# Antibody Fv designs against FlgB

The target was the bacterial flagellar basal body rod protein FlgB: MALVGLERALDVLVMRAQVLAGNLANASTPGYLRRDVPFYEAMRTALAGQPLSRVPTRLDMTSAVRGDGNNTTPEKELAALTETSLLYRTILQLTEKGLAQLQAAITEGRRV

The starting Fv, numbered sequentially along each chain: VH: QVQLVESGGGVVQPGGSLRLSCAASGFIFSLYDIHWVRQVPGKGLEWVAIISRKGRIKYYADSVQGRFTISRDNSKKTLFLRMNSLRAEDTAVYYCAKFPSPEHTRDYWGQGTLVTVSS VL: DIQMTQSPSTLSASVGDRVTITCRASQGIFGFLAWYQQKPGKAPKLLIYKASNLQSGVPSRFSGSGSGTEFTLTITSLQPEDFATYYCQQQIFKFTFGQGTKVEIK

The two are predicted to dock like this:
Amino acid sequence: MALVGLERALDVLVMRAQVLAGNLANASTPGYLRRDVPFYEAMRTALAGQPLSRVPTRLDMTSAVRGDGNNTTPEKELAALTETSLLYRTILQLTEKGLAQLQAAITEGRRV
Amino acid sequence: QVQLVESGGGVVQPGGSLRLSCAASGFIFSLYDIHWVRQVPGKGLEWVAIISRKGRIKYYADSVQGRFTISRDNSKKTLFLRMNSLRAEDTAVYYCAKFPSPEHTRDYWGQGTLVTVSS
Amino acid sequence: DIQMTQSPSTLSASVGDRVTITCRASQGIFGFLAWYQQKPGKAPKLLIYKASNLQSGVPSRFSGSGSGTEFTLTITSLQPEDFATYYCQQQIFKFTFGQGTKVEIK
Repeated sequence: MALVGLERALDVLVMRAQVLAGNLANASTPGYLRRDVPFYEAMRTALAGQPLSRVPTRLDMTSAVRGDGNNTTPEKELAALTETSLLYRTILQLTEKGLAQLQAAITEGRRV
Repeated sequence: QVQLVESGGGVVQPGGSLRLSCAASGFIFSLYDIHWVRQVPGKGLEWVAIISRKGRIKYYADSVQGRFTISRDNSKKTLFLRMNSLRAEDTAVYYCAKFPSPEHTRDYWGQGTLVTVSS
Repeated sequence: DIQMTQSPSTLSASVGDRVTITCRASQGIFGFLAWYQQKPGKAPKLLIYKASNLQSGVPSRFSGSGSGTEFTLTITSLQPEDFATYYCQQQIFKFTFGQGTKVEIK
């Protein structure tokens, strides 16, 4: 499975990073509801080599809402951004075993 | 008509540097990962490097890691291999190549360019 | 890195013979294996991709099989134009080639 899946996975990671950075930028905006990418779904599609004409973003209706109507948690947004950045670097420095493990994990996740 | 044309080969002393180019035409260059492959005359094929279609991902054979740099310019439809700290065992014909992918199974190869590392 | 080992290194055969070339990977590569033919002074030419898929324009006497670590290329009726060197290549990561199998006239 050539690098096309990895390139598409990088696109998902860039999009997620932009969305998470937007959440952080709006951590003090009254009424703001955080957004995210359906990460495992989008990554599975990308790594399978399928086209990603659009990476969906979704409002998170499940996080606790503050008194100002904002549901962001800056610490959680930063943690998610760090995870996204780590995965980006992991793809750039991927080993033979790491590639096989990533593909196996995506295939098993699809079955489940 | 699809073409891959390598250039920049020549004779260089050990420890020297050389930059190879591969000009692409007849297909949409930016849609495909591209490779360098080398072959010592009369010997087998050795994979050297890959660069992803957007240029963000690069992998190298262990034998050239740290010495060679693959790059591409999609606007000029050109692939590059910068070779530093050249050794006698780097003497070979160098090909640029496109390998099969799920969306496009045709392979493309250039004619090769000879690099000779000798004192 | 994934090493690819071909056997035999040289094979003598006659026109009409059935020939089989084996390729072994040092670790599992699933079905990501290609076979190439190369004639002197020419670039390689793809015969088989993903272990068993025949490339367009390649005669049906060529076939590939295998998965995991062991793969074969078979020519069911050797023709004069088939005397060449054959290479396997893993296509999962870092794309290493086997050392080659030269098919010669007996």

All structures and outcomes were computed rather than measured, with each effect judged by comparing predicted interfaces.

## Round 1: heavy I57→L and light G31→N

Heavy I57, in CDR-H2, lay against target L3, L6, E7 and L10, while light G31, in CDR-L1, had no stable contact. The variant ranked better and became the parent sequence.

Heavy L57 kept those neighbours and also reached target I91 and L92, and light Q91 gained a backbone hydrogen bond with target M1. Light N31 stayed off the interface. Leucine branches farther from the backbone than isoleucine and may have suited this hydrophobic patch better, though neither swap was tested alone.

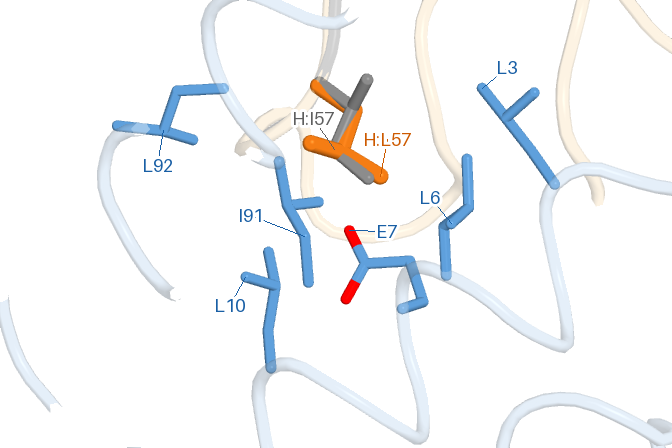
Heavy I57→L among target L3, L6, E7, L10, I91 and L92, with the old side chain gray, the new one orange and the target blue. Only one of the repeated predictions is pictured each time, with dashes for its possible hydrogen bonds; some don't hold up in repeat predictions, and the text doesn't count them.

## Round 2: heavy L57→V and heavy Y59→M

Heavy L57 filled that patch, and nearby heavy Y59 touched target L3 and L94 while hydrogen bonding to the backbone of target I91. Replacing both was expected to reduce affinity sharply.

No reliable binding pose emerged. Valine is shorter than leucine and methionine has no hydroxyl, so both packing and the hydrogen bond may have suffered.

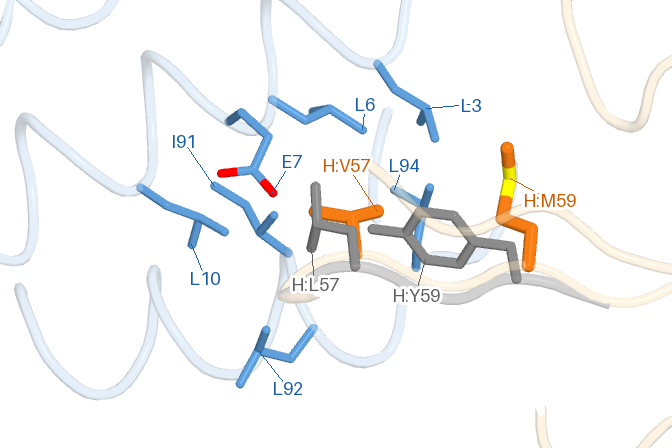
Heavy L57→V and Y59→M with target L3, L6, E7, L10, I91, L92 and L94.

## Round 3: heavy D33→G and heavy L57→S

Heavy D33, in CDR-H1, only grazed target L3 and V4, whereas heavy L57 sat among the target's leucines. This pair ranked far worse than the parent sequence.

The complex could not be modelled with confidence. A small, polar serine probably left the hydrophobic patch uncovered, and glycine may also have loosened CDR-H1.

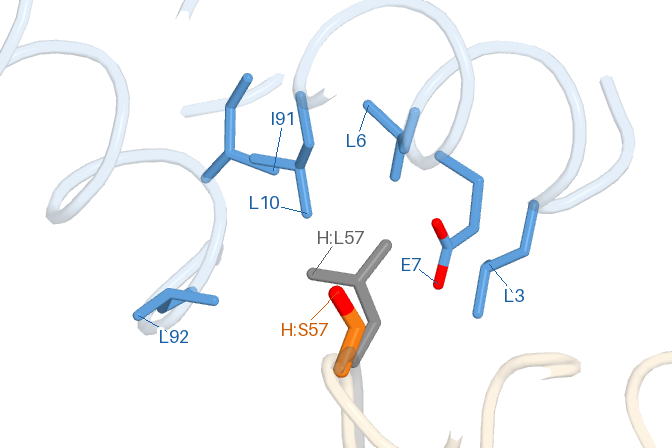
Heavy L57→S, overlaid on the parent's pose, with target L3, L6, E7, L10, I91 and L92.

## Round 4: heavy K54→H and heavy P102→F

Heavy K54, in CDR-H2, rested on target E7 and formed a salt bridge with target D11. Heavy P102, in CDR-H3, brushed target A2 and V4. Predicted affinity fell steeply with these swaps.

The variant's placement was uncertain. Mostly neutral histidine would be a poor partner for aspartate, and phenylalanine could have crowded or reshaped CDR-H3.

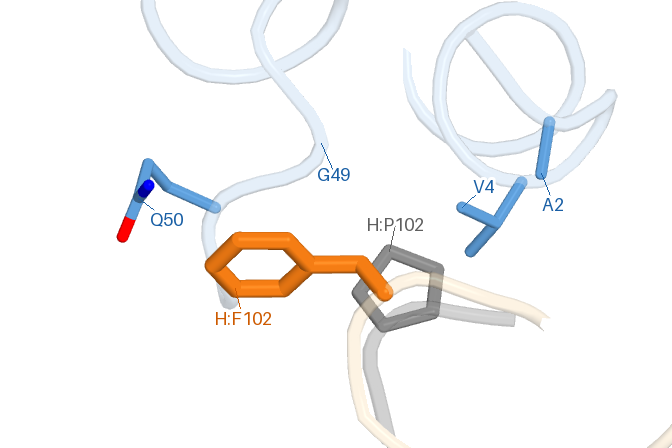
Heavy P102→F, overlaid on the parent's pose, with target A2, V4, G49 and Q50.

## Round 5: heavy L57→F and light F93→N

Heavy L57 covered the patch around target L6 and L92, while light F93, in CDR-L3, lay across target L94, T95, E96 and L99. The result ranked much worse.

Again there was no dependable pose. A rigid ring may have fitted badly at heavy 57, but losing the ring at light 93 could equally have been responsible.

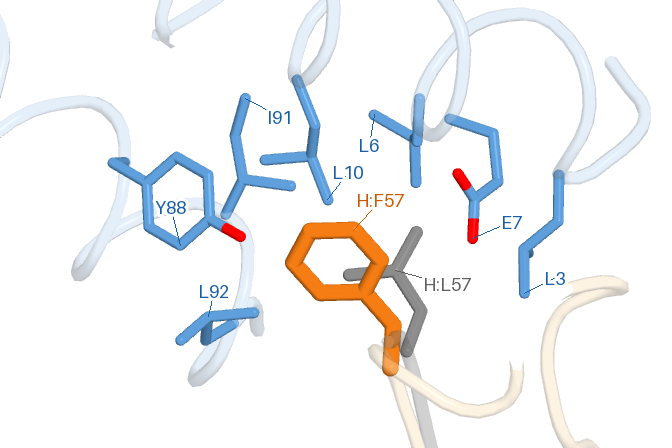
Heavy L57→F, overlaid on the parent's pose, with target L3, L6, E7, L10, Y88, I91 and L92.

## Round 6: heavy R53→S and light F95→Y

Heavy R53, in CDR-H2, leaned on target V4, and light F95, in CDR-L3, had no consistent partner. Together the swaps were expected to enhance affinity, and both were carried forward.

The hydroxyl of light Y95 hydrogen bonded to the backbone of target M1, while heavy S53 just skimmed target E7. The added bond plausibly helped. So might removing the arginine, which had been near the like-charged target R8 in the starting design.

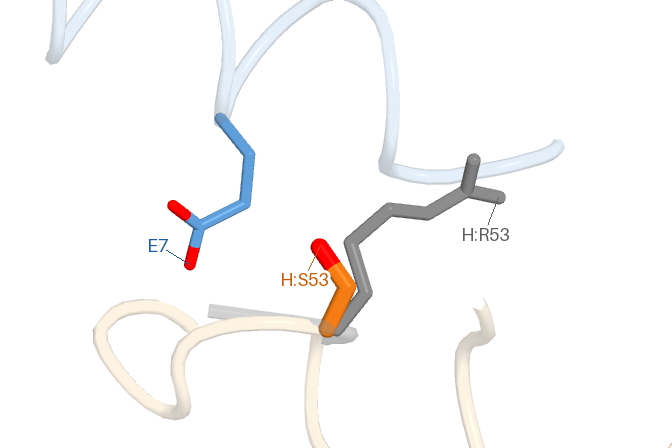
Heavy R53→S beside target E7, with the earlier binder overlaid on the new pose.

## Round 7: light K94→L

Light K94, in CDR-L3, lay against target E96 and made a salt bridge with it. The leucine variant ranked worse, so lysine stayed.

Light L94 still touched target E96 but could not pair with its charge. Contacts from heavy Y59 to target L99 and from light F30 to target A104 also disappeared. A nonpolar side chain was probably a less suitable neighbour for the glutamate.

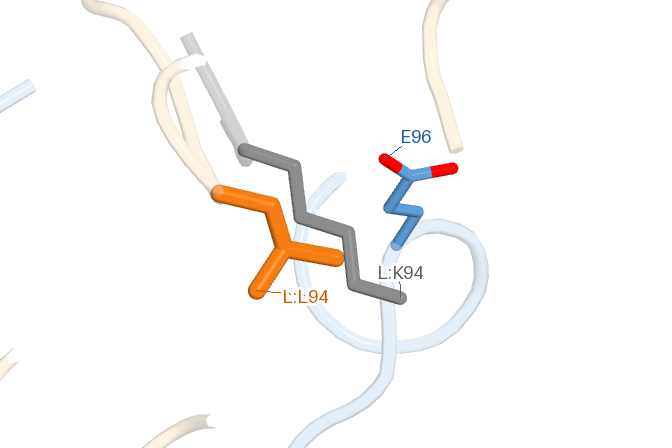
Light K94→L beside target E96.

## Round 8: light I92→Y

Light I92, in CDR-L3, engaged the target through a backbone-to-backbone hydrogen bond with M1. Tyrosine was predicted to enhance affinity and entered the parent sequence.

Light Y92 preserved that bond and added packing against target L99, while heavy Y59 regained its contacts with target I91 and L94. The ring's longer reach likely explained the gain. It came despite the loss of the salt bridge from light K94 to target E96, so that bridge appeared dispensable.

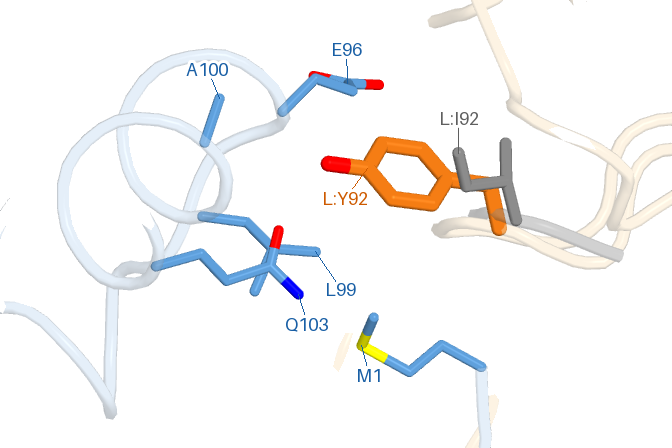
Light I92→Y with target M1, E96, L99, A100 and Q103.

## Round 9: heavy K54→Y and light F93→L

Heavy K54 touched target E7 and paired with target D11, and light F93 covered target L94, T95, E96 and L99. With both exchanged, the design ranked far worse.

The prediction settled on no convincing pose. As in round 4, heavy 54 had lost its charge, but the simultaneous loss of an aromatic ring left the cause unresolved.

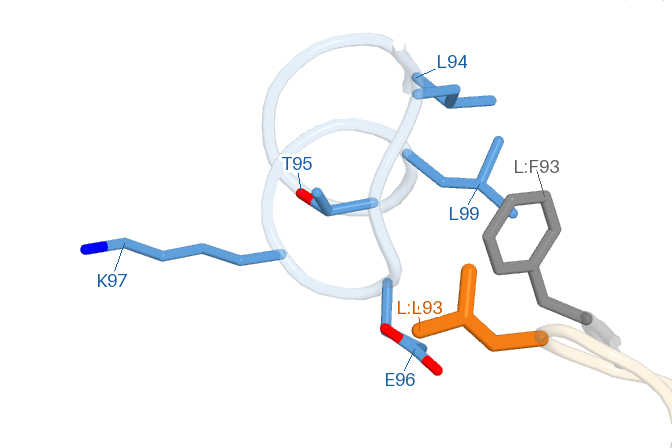
Light F93→L, overlaid on the parent's pose, with target L94, T95, E96, K97 and L99.

## Round 10: heavy Y59→T

Heavy Y59 contacted target L3 and L94 and hydrogen bonded to the backbone of target I91. Threonine was expected to reduce affinity and was not kept.

Heavy T59 hardly reached target L94, and light Y92 lost its contact with target L99. Threonine also has a hydroxyl, but presumably needed tyrosine's length to deliver it, and it offered less surface to the leucines.

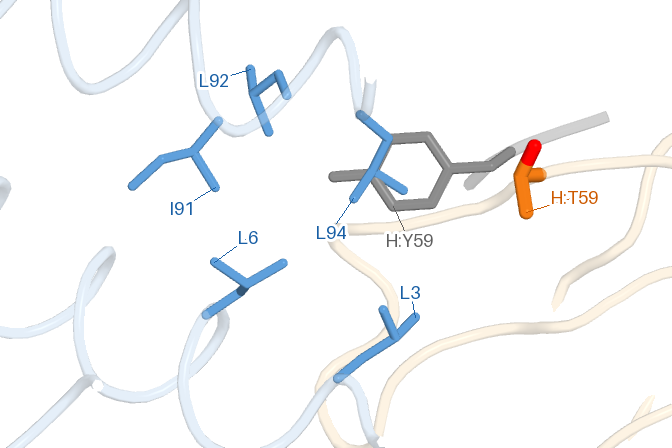
Heavy Y59→T with target L3, L6, I91, L92 and L94.

## Round 11: heavy S101→D and light F32→I

Heavy S101, in CDR-H3, made glancing contact with target A2, and light F32, in CDR-L1, rested on target M1. The variant ranked about level with the parent sequence, which was retained.

Heavy D101 remained just as peripheral, and light I32 only brushed target M1. Both positions seemed to have some latitude, unless the two effects cancelled.

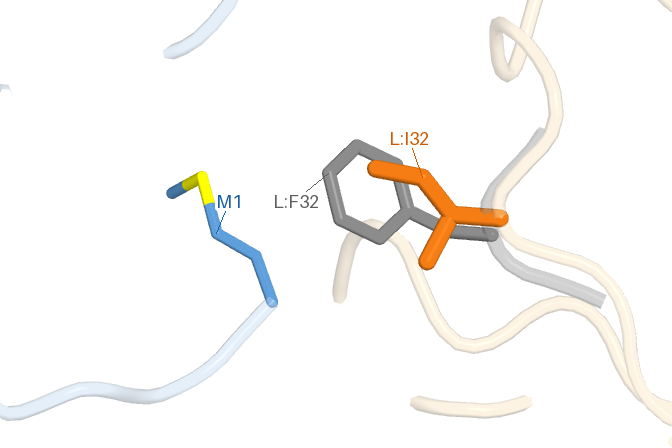
Light F32→I beside target M1.

## Round 12: light F32→V and light Y92→R

Light F32 and Y92 both met target M1, the former by packing and the latter through its backbone, and light Y92 also touched target L99. This combination ranked worse.

Light V32 had no lasting contact, light R92 merely grazed target E96, and heavy Y59 lost hold of target I91 and L94. Given the tolerance seen in round 11, arginine was the likelier cause, though the swaps were not separated.

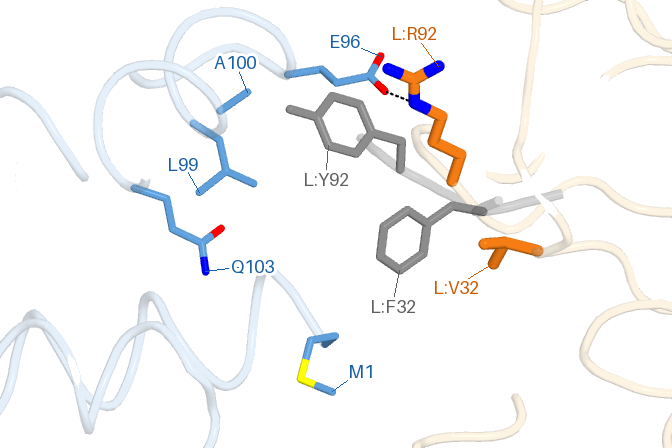
Light Y92→R and F32→V with target M1, E96, L99, A100 and Q103.

## Round 13: heavy S53→L and light F32→Y

Heavy S53 sat at the edge of target E7, and light F32 lay on target M1. The swaps were expected to enhance affinity, making this the parent sequence.

Heavy L53 packed against target V4 and E7, and light Y32 maintained the contact with target M1. Leucine may have recovered the original arginine's packing without its charge, although the tyrosine could also have contributed.

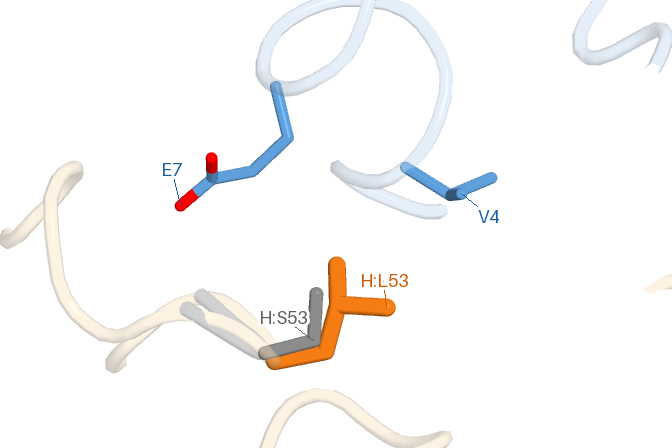
Heavy S53→L with target V4 and E7.

## Round 14: light F93→N

Light F93 spanned target L94, T95, E96 and L99. Asparagine, this time on its own, ranked far worse.

Light N93 held on to target E96 only, and heavy Y59 lost its hydrogen bond to target I91. The small amide apparently could not replace a broad hydrophobic face. This swap might therefore have been enough to account for round 5.

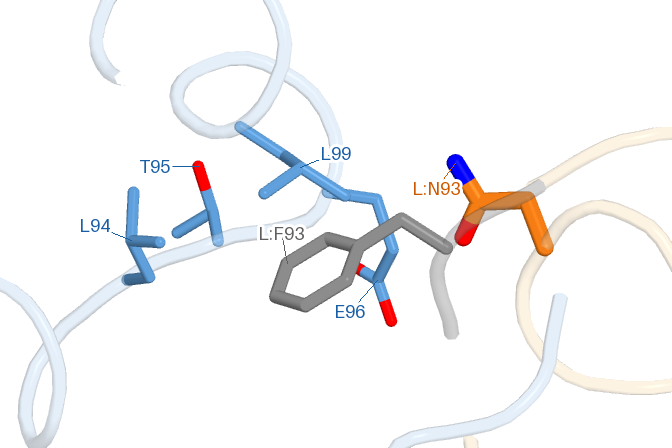
Light F93→N with target L94, T95, E96 and L99.

## Round 15: heavy G55→K and light F93→L

Heavy G55, in CDR-H2, was marginally in touch with target E7, while light F93 covered the stretch from target L94 to L99. A large drop in affinity was predicted.

Heavy K55 added no real contact, and light L93 kept target T95, E96 and L99 but missed L94. A new salt bridge between heavy E103 and target R8 did not compensate. Leucine may have been too small, or lysine may have strained a turn that needed glycine.

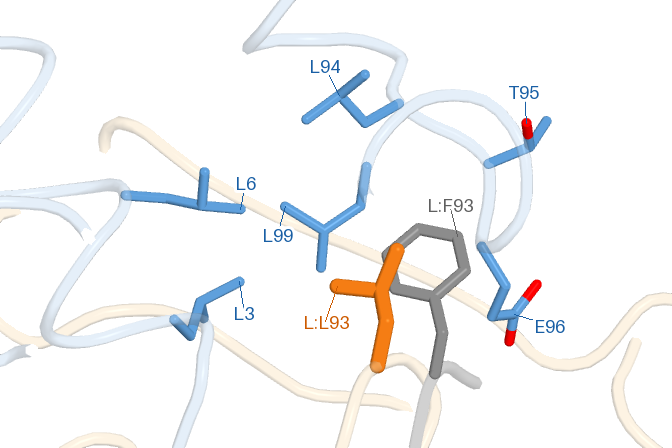
Light F93→L with target L3, L6, L94, T95, E96 and L99.

## Round 16: heavy R56→L and light Y92→Q

Heavy R56, in CDR-H2, formed salt bridges with target E7 and D11, hydrogen bonded to E7 and lay along L10. Light Y92 touched target M1 and L99 and hydrogen bonded to M1 and Q103. The variant ranked far below the parent sequence.

Its pose was unreliable. Leucine cannot form salt bridges and glutamine lacks tyrosine's flat packing surface, so either swap could have been costly.

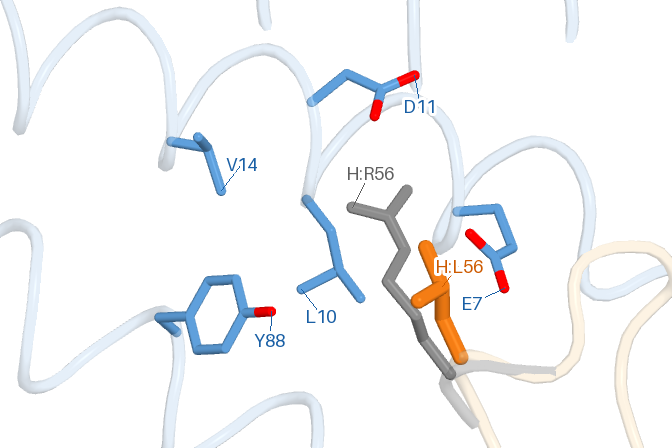
Heavy R56→L, overlaid on the parent's pose, with target E7, L10, D11, V14 and Y88.

## Round 17: heavy R56→K and heavy Y59→P

Heavy R56 engaged target E7, L10 and D11, and heavy Y59 engaged target L3, I91 and L94. These swaps were expected to reduce affinity greatly.

Heavy K56 kept the salt bridge to target D11 but lost the one to E7, along with the L10 contact. Heavy P59 touched only target L3, and heavy L57 slipped away from target I91 and L92. Lysine probably could not match arginine's broad charged group, and proline may have distorted the strand.

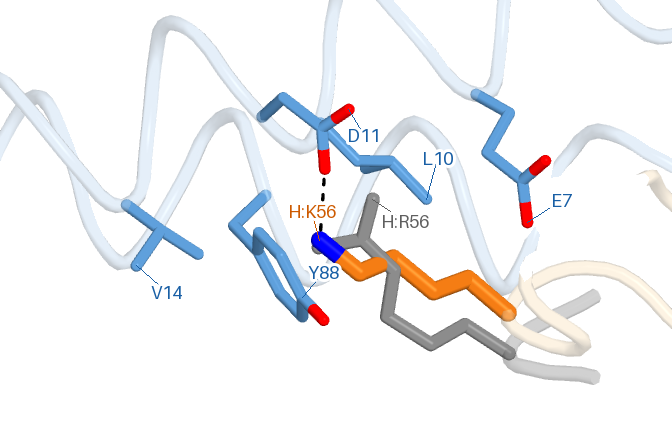
Heavy R56→K with target E7, L10, D11, V14 and Y88.

## The resulting design

The round 13 design was the best overall: VH: QVQLVESGGGVVQPGGSLRLSCAASGFIFSLYDIHWVRQVPGKGLEWVAIISLKGRLKYYADSVQGRFTISRDNSKKTLFLRMNSLRAEDTAVYYCAKFPSPEHTRDYWGQGTLVTVSS VL: DIQMTQSPSTLSASVGDRVTITCRASQGIFNYLAWYQQKPGKAPKLLIYKASNLQSGVPSRFSGSGSGTEFTLTITSLQPEDFATYYCQQQYFKYTFGQGTKVEIK

It carried heavy R53→L and I57→L with light G31→N, F32→Y, I92→Y and F95→Y. It ranked far better than the start, and its interface was predicted with confidence.

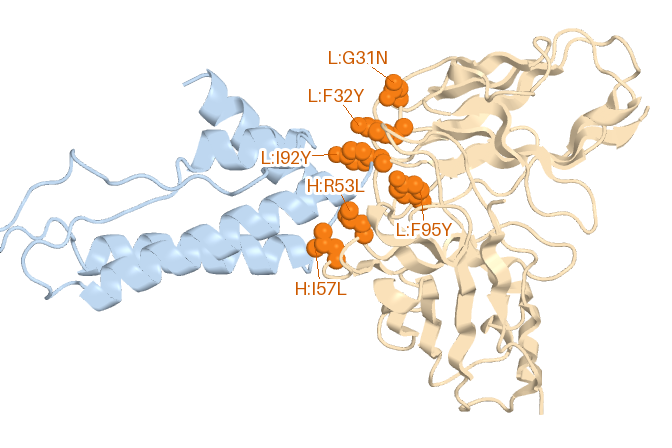
The final complex, with the target pale blue, the binder pale orange and side chains that differ from the start as orange spheres.

## What FlgB wants from a binder

The predictions favored hydrophobic cover for the target's leucines. Heavy L57 spanned target L3, L6, L10, I91 and L92, and heavy L53 covered target V4. Single swaps gave the clearest support to aromatics: heavy Y59 near target I91 and L94, light F93 across target L94 to L99, and light Y92 against target L99.

Polar partners were favored alongside this packing. Heavy K54 and R56 met the acidic target E7 and D11, although they were only ever changed with other residues. Lysine was preferred over leucine at light 94, beside target E96. The backbone of light Q91 and Y92 and the hydroxyl of light Y95 hydrogen bonded to target M1.

The predictions argued against small polar residues at heavy 59 and light 93. With less certainty, they also disfavored shrinking or enlarging heavy L57, removing the positive charge at heavy 54 or 56, and giving up the ring at light 92.